# Shaping a nanobody against ribonuclease VapC

A lone tryptophan stands out in the site this nanobody addresses on ribonuclease VapC. It belongs to a helix, and shares the site with leucines, charged side chains and several loops.

Target sequence: MSVLVDTSVWVDHFRRPLPALIQLLRSDNVLTHPLVMLELACGTPPEPRARTLGDLALLRQTRLAMPGEVADWIERERLYGRGCGAVDCSLLASVLLTASTRLWTRDRRLAELAEQFGVHYVPPDLP

Starting nanobody: QVQLQESGGGLVQPGGSLRLSCAASGFTISNYRSYWVRQAPEKGLEWVSTISPGDDYTYYKDSVKGRFTVSRDNAKNTLYLQMNSLKPEDAAQYYCAAFVRLSGSLSTYRGQGTQVTVSS

Backbone model:
């Protein structure tokens, strides 16, 4: 079982290491996504930036839902106007395409949507 | 064309068991994420369980964990939900659903559902 870790979780981890994320990294169960990488590049990842972003870029990727597919899906499922943006929907669709994968997010609205589709990852309580 | 058809619902006493079936046509069910959702009267859809595409990794809503088992028979292109130790709060219309990529389009398909009633 693998976990797509969204930007909000990475930001928390950079501020204070998350034991559950460390465990997933050690077991090679963390996936990334080009949009997560893009969002991290727009922020202030730990110095040196190139090393941090380079290390994260080595993670395995989910399958990718393409923008046109995501746009059609948003319309069909009426996902618009709920406080989830284009990145959130693209990550969710990409997780739905990927075998044995769930989505870990700190965004409440995205987590609720992921639960509706049965892919919400709830990290265990680790010391 | 894609279709999902649920069956196996019915009336059962508390503590009883039912096995729901979901026959898929128009796609290979093992290639896509499949799941069960349910809807009680005047309530929204509630996710129940998921089986991953490609492998048999399964997971469940906490309230049904240990009582319900989702499975798939690839030869019959059919998804199952074994429901044991049924409670009155499990009474609902049960739908199977799949997230399918077909002809450059992403869709969530859902069947018409099968009714589960739990009463003495």
């Amino acid at each position: 079982m693998s976990v797509l870790v969204d930007t909000s979780v990475w930001v928390d981890h950079f501020r204070r290491p998350l034991p559950a994320l460390i465990q997933l990294l050690r077991s090679d169960n963390v996936l990334t996504h080009p949009l997560v990488m893009l969002e991290l590049a727009c922020g202030t990842p730990p110095e040196p930036r190139a090393r941090t972003l380079g290390d994260l870029a080595l993670l395995r990727q989910t399958r990718l839902a393409m923008p046109g597919e995501v746009a059609d899906w948003i319309e069909r499922e009426r996902l618009y106007g709920r406080g989830c943006g284009a990145v959130d929907c693209s990550l969710l669709a990409s997780v739905l395409l990927t075998a044995s994968t769930r989505l870990w997010t700190r965004d409440r609205r995205l987590a609720e949507l992921a639960e509706q589709f049965g892919v919400h990852y709830v990290p265990p309580d680790l010391p | 064309q894609v279709q999902l058809q649920e069956s196996g619902g019915g009336l059962v006493q508390p503590g009883g068991s039912l096995r729901l079936s979901c026959a898929a046509s128009g796609f290979t069910i093992s290639n896509y994420r499949s799941y069960w959702v349910r809807q009680a009267p005047e309530k929204g859809l509630e996710w129940v369980s998921t089986i991953s595409p490609g492998d048999d990794y399964t997971y469940y809503k906490d309230s049904v964990k240990g009582r319900f088992t989702v499975s798939r028979d690839n030869a019959k292109n059919t998804l199952y939900l074994q429901m044991n130790s049924l409670k009155p709060e499990d009474a609902a219309q049960y739908y199977c659903a799949a997230f399918v990529r077909l002809s450059g389009s992403l869709s969530t398909y859902r069947g018409q559902g099968t009714q589960v009633t739990v009463s003495s």

None of these binders was made or assayed, and all structures and outcomes are computed. Numbering is sequential along each chain and follows no antibody scheme. Substitutions are always in the nanobody, and each mutant is compared with the parent sequence, the best design up to that point.

## 1. P53L+Y57S

In CDR2, P53 rests on target A99, while Y57 touches target M1 and S100 and hydrogen-bonds to R102. The mutant is predicted to impair binding and is dropped. No reliable pose emerges, so contacts cannot explain the loss. Proline restricts the backbone, and replacing it may loosen the loop.

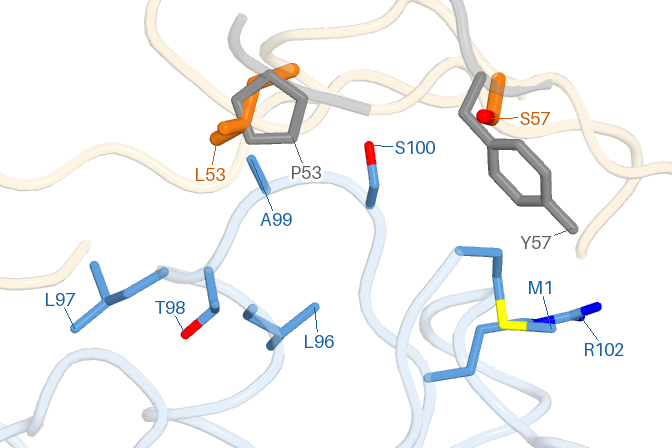
P53L+Y57S near target M1, A99, S100 and R102, with old side chains gray, new ones orange and target residues blue. In every panel, a dashed line is a polar contact in that particular model; the text goes by what most predictions agree on, which may be fewer bonds.

## 2. R33Y+S105R

R33 in CDR1 lies against target L96 and V119 and hydrogen-bonds to the backbone of V95, T98 and T101. S105 in CDR3 hydrogen-bonds to target R76. The result is a large predicted gain, and this mutant becomes the parent sequence.

Y33 packs against target L96, T98, A99 and V119 and bonds to nearby backbone, while binder Y35 and W47 gain contact with target F117. R105 forms a salt bridge with target D72, though it is close to positive R76. Removing a charge beside target L96 plausibly helps, but neither substitution can be credited alone.

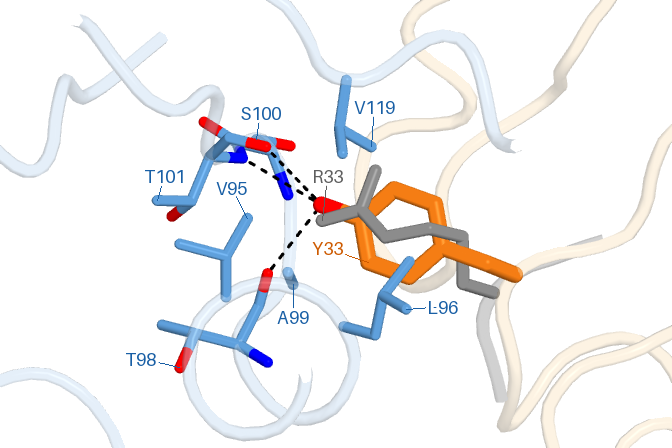
R33Y among target L96, T98, A99 and V119.

## 3. S34M+S52E

S34 in CDR1 has no lasting target contact, whereas S52 in CDR2 hydrogen-bonds to both the side chain and backbone of target S100. The pair is predicted to destabilize the complex severely and is discarded. The pose is uncertain. Glutamate may be too long for serine's place, or methionine may disturb the nanobody's own packing.

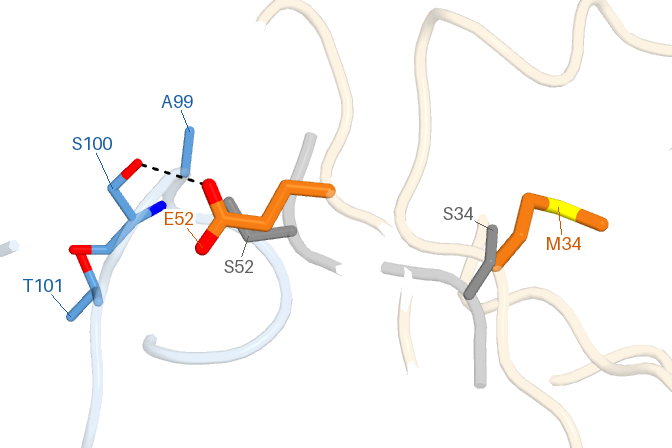
S34M+S52E with target A99, S100 and T101.

## 4. Y57L+F99R

Y57 now touches target M1, and F99 in CDR3 sits on target W73, A93, L96 and L97. A large predicted loss leaves the parent sequence in place. Although the mutant cannot be placed with confidence, a likely cause is the cost of stripping water from arginine on a hydrophobic patch.

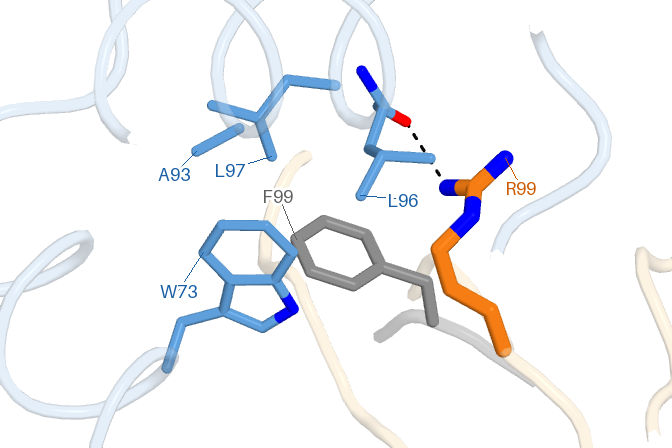
F99R beside target W73, A93, L96 and L97.

## 5. P53T+Y57T

Threonines replace P53, which touches target A99, and Y57, which touches target M1. This is predicted to impair binding and is not kept. Both threonines only graze the target, and binder Y33 shifts from target T98 toward F117. A CDR2 loop without its proline may hold its neighbors less precisely.

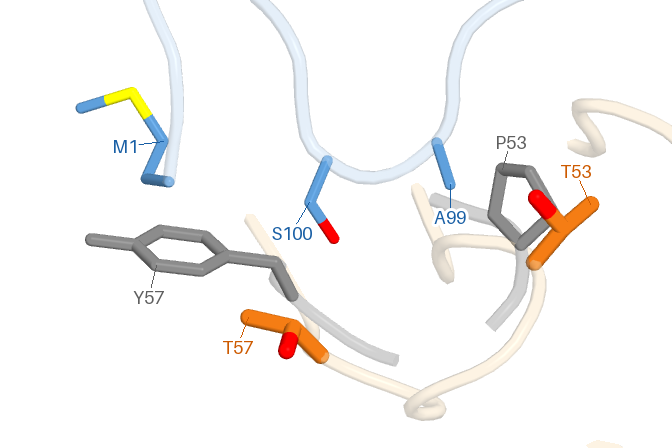
P53T+Y57T near target M1, A99 and S100.

## 6. P53I+R101Y

P53 contacts target A99. R101 in CDR3, though near target R63, forms a salt bridge with E69, bonds to the backbone of L64 and leans on L97. The predicted loss is large, and the mutant is set aside. With no dependable structure, the missing proline and the missing positive charge are both possible causes.

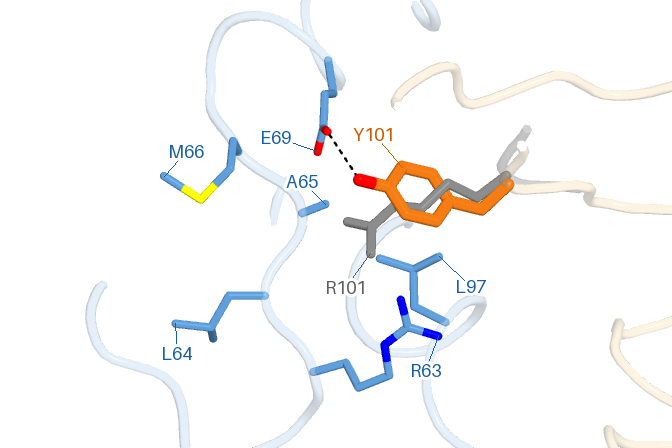
R101Y near target R63, L64, E69 and L97.

## 7. F99V+S107E

F99 covers target W73, A93, L96 and L97, and S107, also in CDR3, hydrogen-bonds to target R76. Together the substitutions are predicted to impair binding greatly, so neither is retained.

E107 makes a salt bridge with target R76, but V99 reaches only target L96 and F117. Valine probably leaves too much hydrophobic surface uncovered for a new charge pair to compensate.

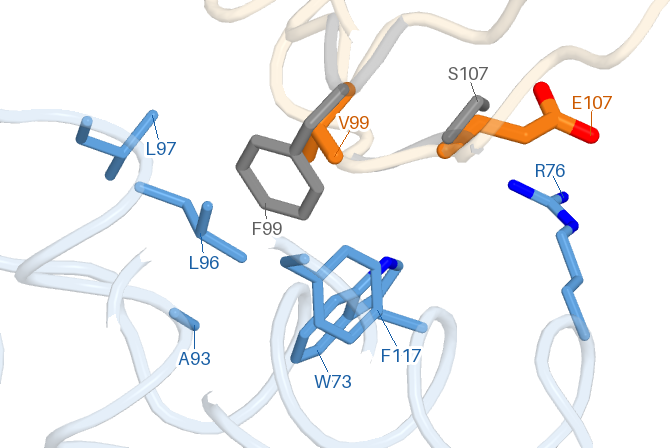
F99V+S107E with target W73, R76, L96, L97 and F117.

## 8. S52F+Y59V

S52 bonds to target S100, and Y59 in CDR2 lies along target R102. The mutant is predicted to destabilize the complex strongly and goes no further. It yields no trustworthy pose. Phenylalanine lacks serine's hydroxyl and may crowd the target loop, while valine may fall short of the arginine.

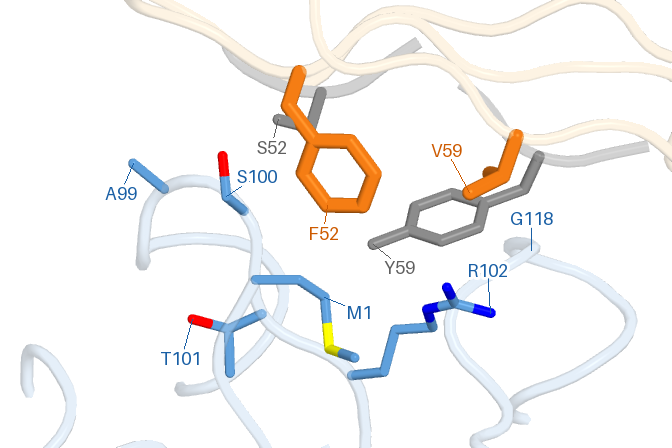
S52F+Y59V near target S100, T101 and R102.

## 9. Y57W+S107R

Y57 touches target M1, and S107 bonds to target R76. Predicted binding is essentially unchanged, and the parent sequence stays. W57 keeps target M1 and adds packing and a hydrogen bond with S100. R107 pairs with target D72 but also lies against R76, so attraction and repulsion may cancel. Extra contacts need not bring a gain.

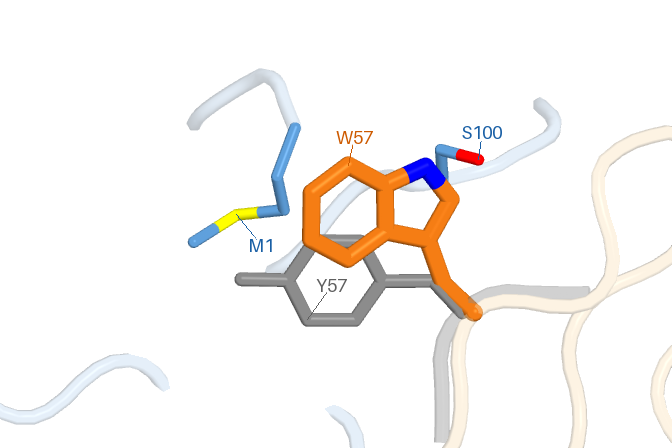
Y57W beside target M1 and S100.

## 10. N31D+Y33H

N31 in CDR1 makes no persistent contact. Y33 packs against target L96, T98, A99 and V119 and bonds to the backbone of T98, S100 and T101. The prediction is about neutral, and the pair is not adopted.

D31 also has no steady partner. H33 keeps target L96 and bonds to the backbone of F117, suggesting that tyrosine's particular hydrogen bonds are replaceable.

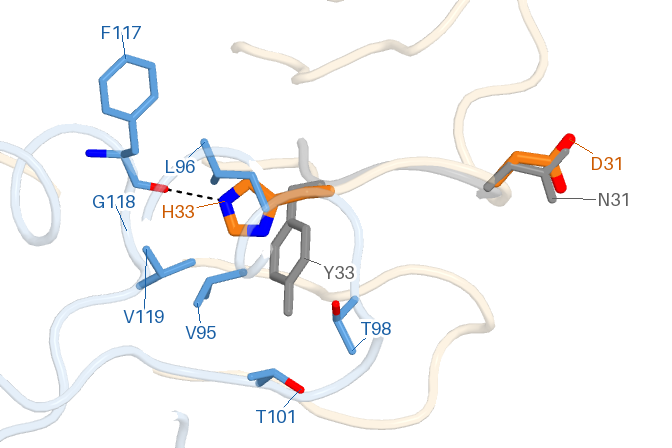
N31D+Y33H with target L96, T98, F117 and V119.

## 11. Y33D+Y59Q

Y33 lies against target L96, V119 and the loop around A99, and Y59 rests on target R102. Replacing both rings brings a large predicted loss, and the mutant is dropped.

D33 retains target A99 and a backbone bond to S100 but loses L96 and V119. Q59 hydrogen-bonds to target R102, and binder W47 loses target Q116 and F117. A short, charged side chain probably suits the nonpolar surroundings of position 33 poorly, though Y59Q may contribute.

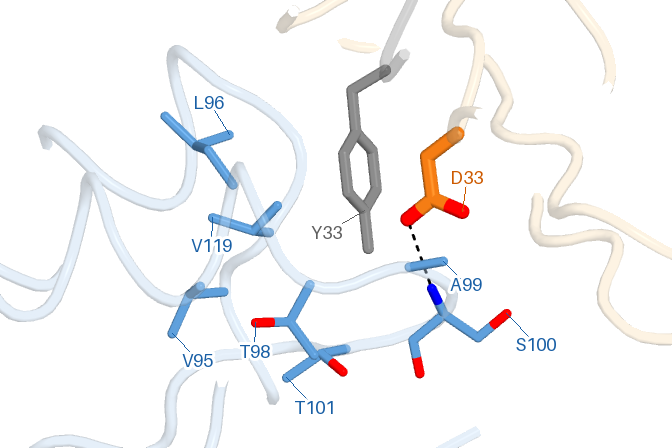
Y33D among target L96, A99, S100 and V119.

## 12. R101Y+T108R

R101 engages target E69, L64 and L97, while T108 in CDR3 hydrogen-bonds to target W73 and touches E77. This combination is predicted to impair binding severely and is discarded. Its pose is unresolved. Both mutants containing R101Y fare badly, which hints that the salt bridge matters, although neither isolates it.

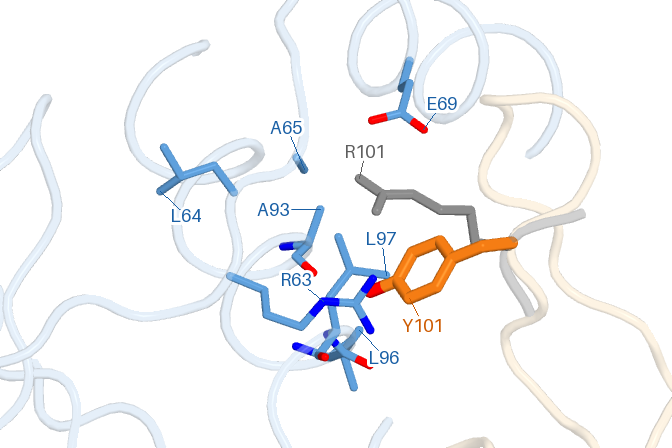
R101Y laid onto the earlier design's pose, near target L64, E69 and L97.

## 13. Y57V+L106Y

Y57 contacts target M1, and L106 in CDR3 nestles against target E69, W73 and L97. Little change in binding is predicted, so the parent sequence stands.

Y106 extends to target A65, V70 and A93 and hydrogen-bonds to E69 and the backbone of M66. V57 merely brushes target S100. Binder F99 loses target A93 and L97, so the larger ring may gain ground at its neighbor's expense.

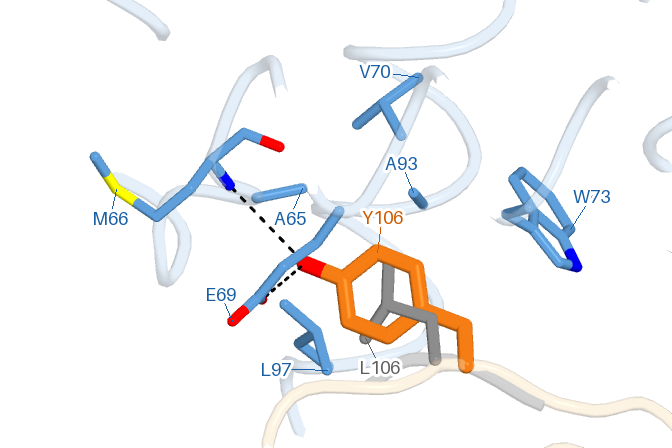
L106Y among target M66, E69, W73, A93 and L97.

## 14. Y35N+Y59W

Y35 in CDR1 packs against target F117, and Y59 against target R102. A predicted loss follows, and neither substitution is kept. W59 adds target V119 and a backbone bond to G118. N35 trades packing for a bond to the backbone of target F117, and binder W47 loses target Q116 and F117. Reduced aromatic packing may outweigh the additions.

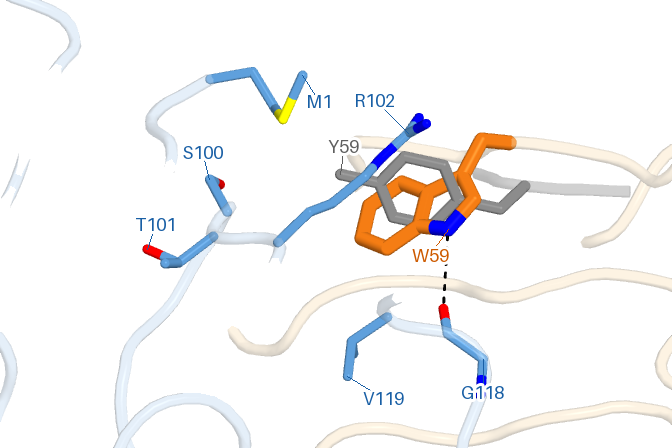
Y59W near target R102, G118 and V119.

## 15. Y33H+S52D

Y33 spans target L96, V119 and the loop around A99, while S52 bonds to target S100. The mutant is predicted to destabilize the complex and is not carried forward.

H33 again contacts target L96 and the F117 backbone. D52 keeps the backbone bond to target S100 but loses the side-chain bond. Since Y33H is tolerated alongside N31D, S52D is the likelier cause.

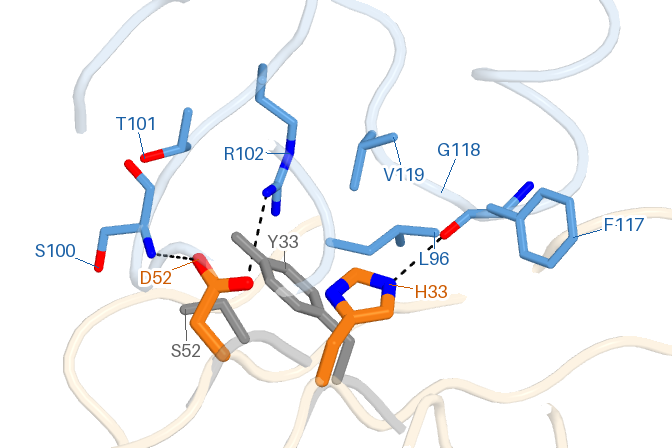
Y33H+S52D with target L96, S100 and F117.

## 16. Y33L+Y57A

Y33 packs against target L96, T98, A99 and V119 and bonds to nearby backbone, and Y57 touches target M1. The pair is predicted to improve binding and becomes the parent sequence.

L33 touches only target L96, A57 rests on target S100, and binder S52 loses its bond to that serine's side chain. These sparser contacts do not explain the gain. Leucine may match the nonpolar surface without burying a polar group, but its effect cannot be separated from that of Y57A.

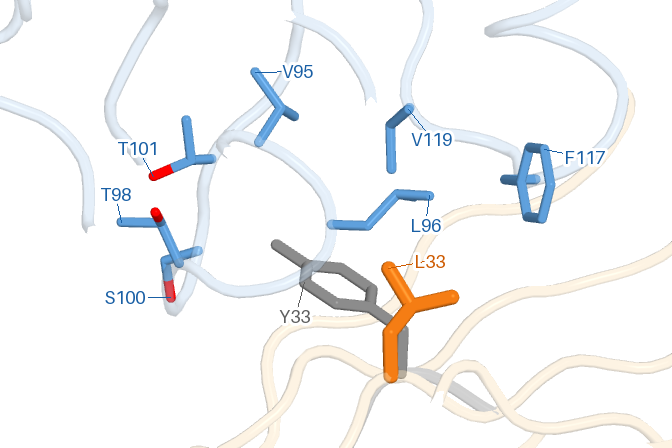
Y33L among target L96, T98, F117 and V119.

## What VapC wants from a binder

The best design overall is mutant 16, which carries R33L+Y57A+S105R relative to the start. It shows a large predicted gain over the starting nanobody, and its interface is modelled with confidence.

Final nanobody: QVQLQESGGGLVQPGGSLRLSCAASGFTISNYLSYWVRQAPEKGLEWVSTISPGDDATYYKDSVKGRFTVSRDNAKNTLYLQMNSLKPEDAAQYYCAAFVRLSGRLSTYRGQGTQVTVSS

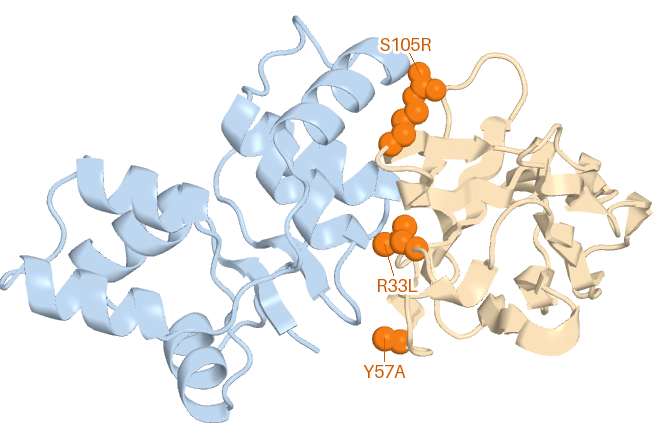
The whole final complex, with the target pale blue, the binder pale orange and side chains that differ from the start as orange spheres.

The predictions favor hydrophobic cover for target W73, L96 and L97. The binder supplies it with phenylalanine at 99, leucine at 106 (where tyrosine appears tolerated) and an uncharged residue at 33, leucine in the best design. Binder Y35 and W47 extend this packing to target F117.

Around that core, the favored designs keep binder R101 paired with target E69, a small serine at 52 facing target S100, proline at 53 and tyrosine at 59 against target R102. Binder position 57 appears to accept large or small side chains. Binder R105 is retained, though its own contribution is unknown.

The predictions argue against charge at binder positions 33 and 99, a small residue at 99, bulk or acidity at 52, and replacing P53 or R101. Because the substitutions come in pairs, these preferences are inferences. In general, the models favor preserving hydrophobic packing over trading it for another hydrogen bond or salt bridge.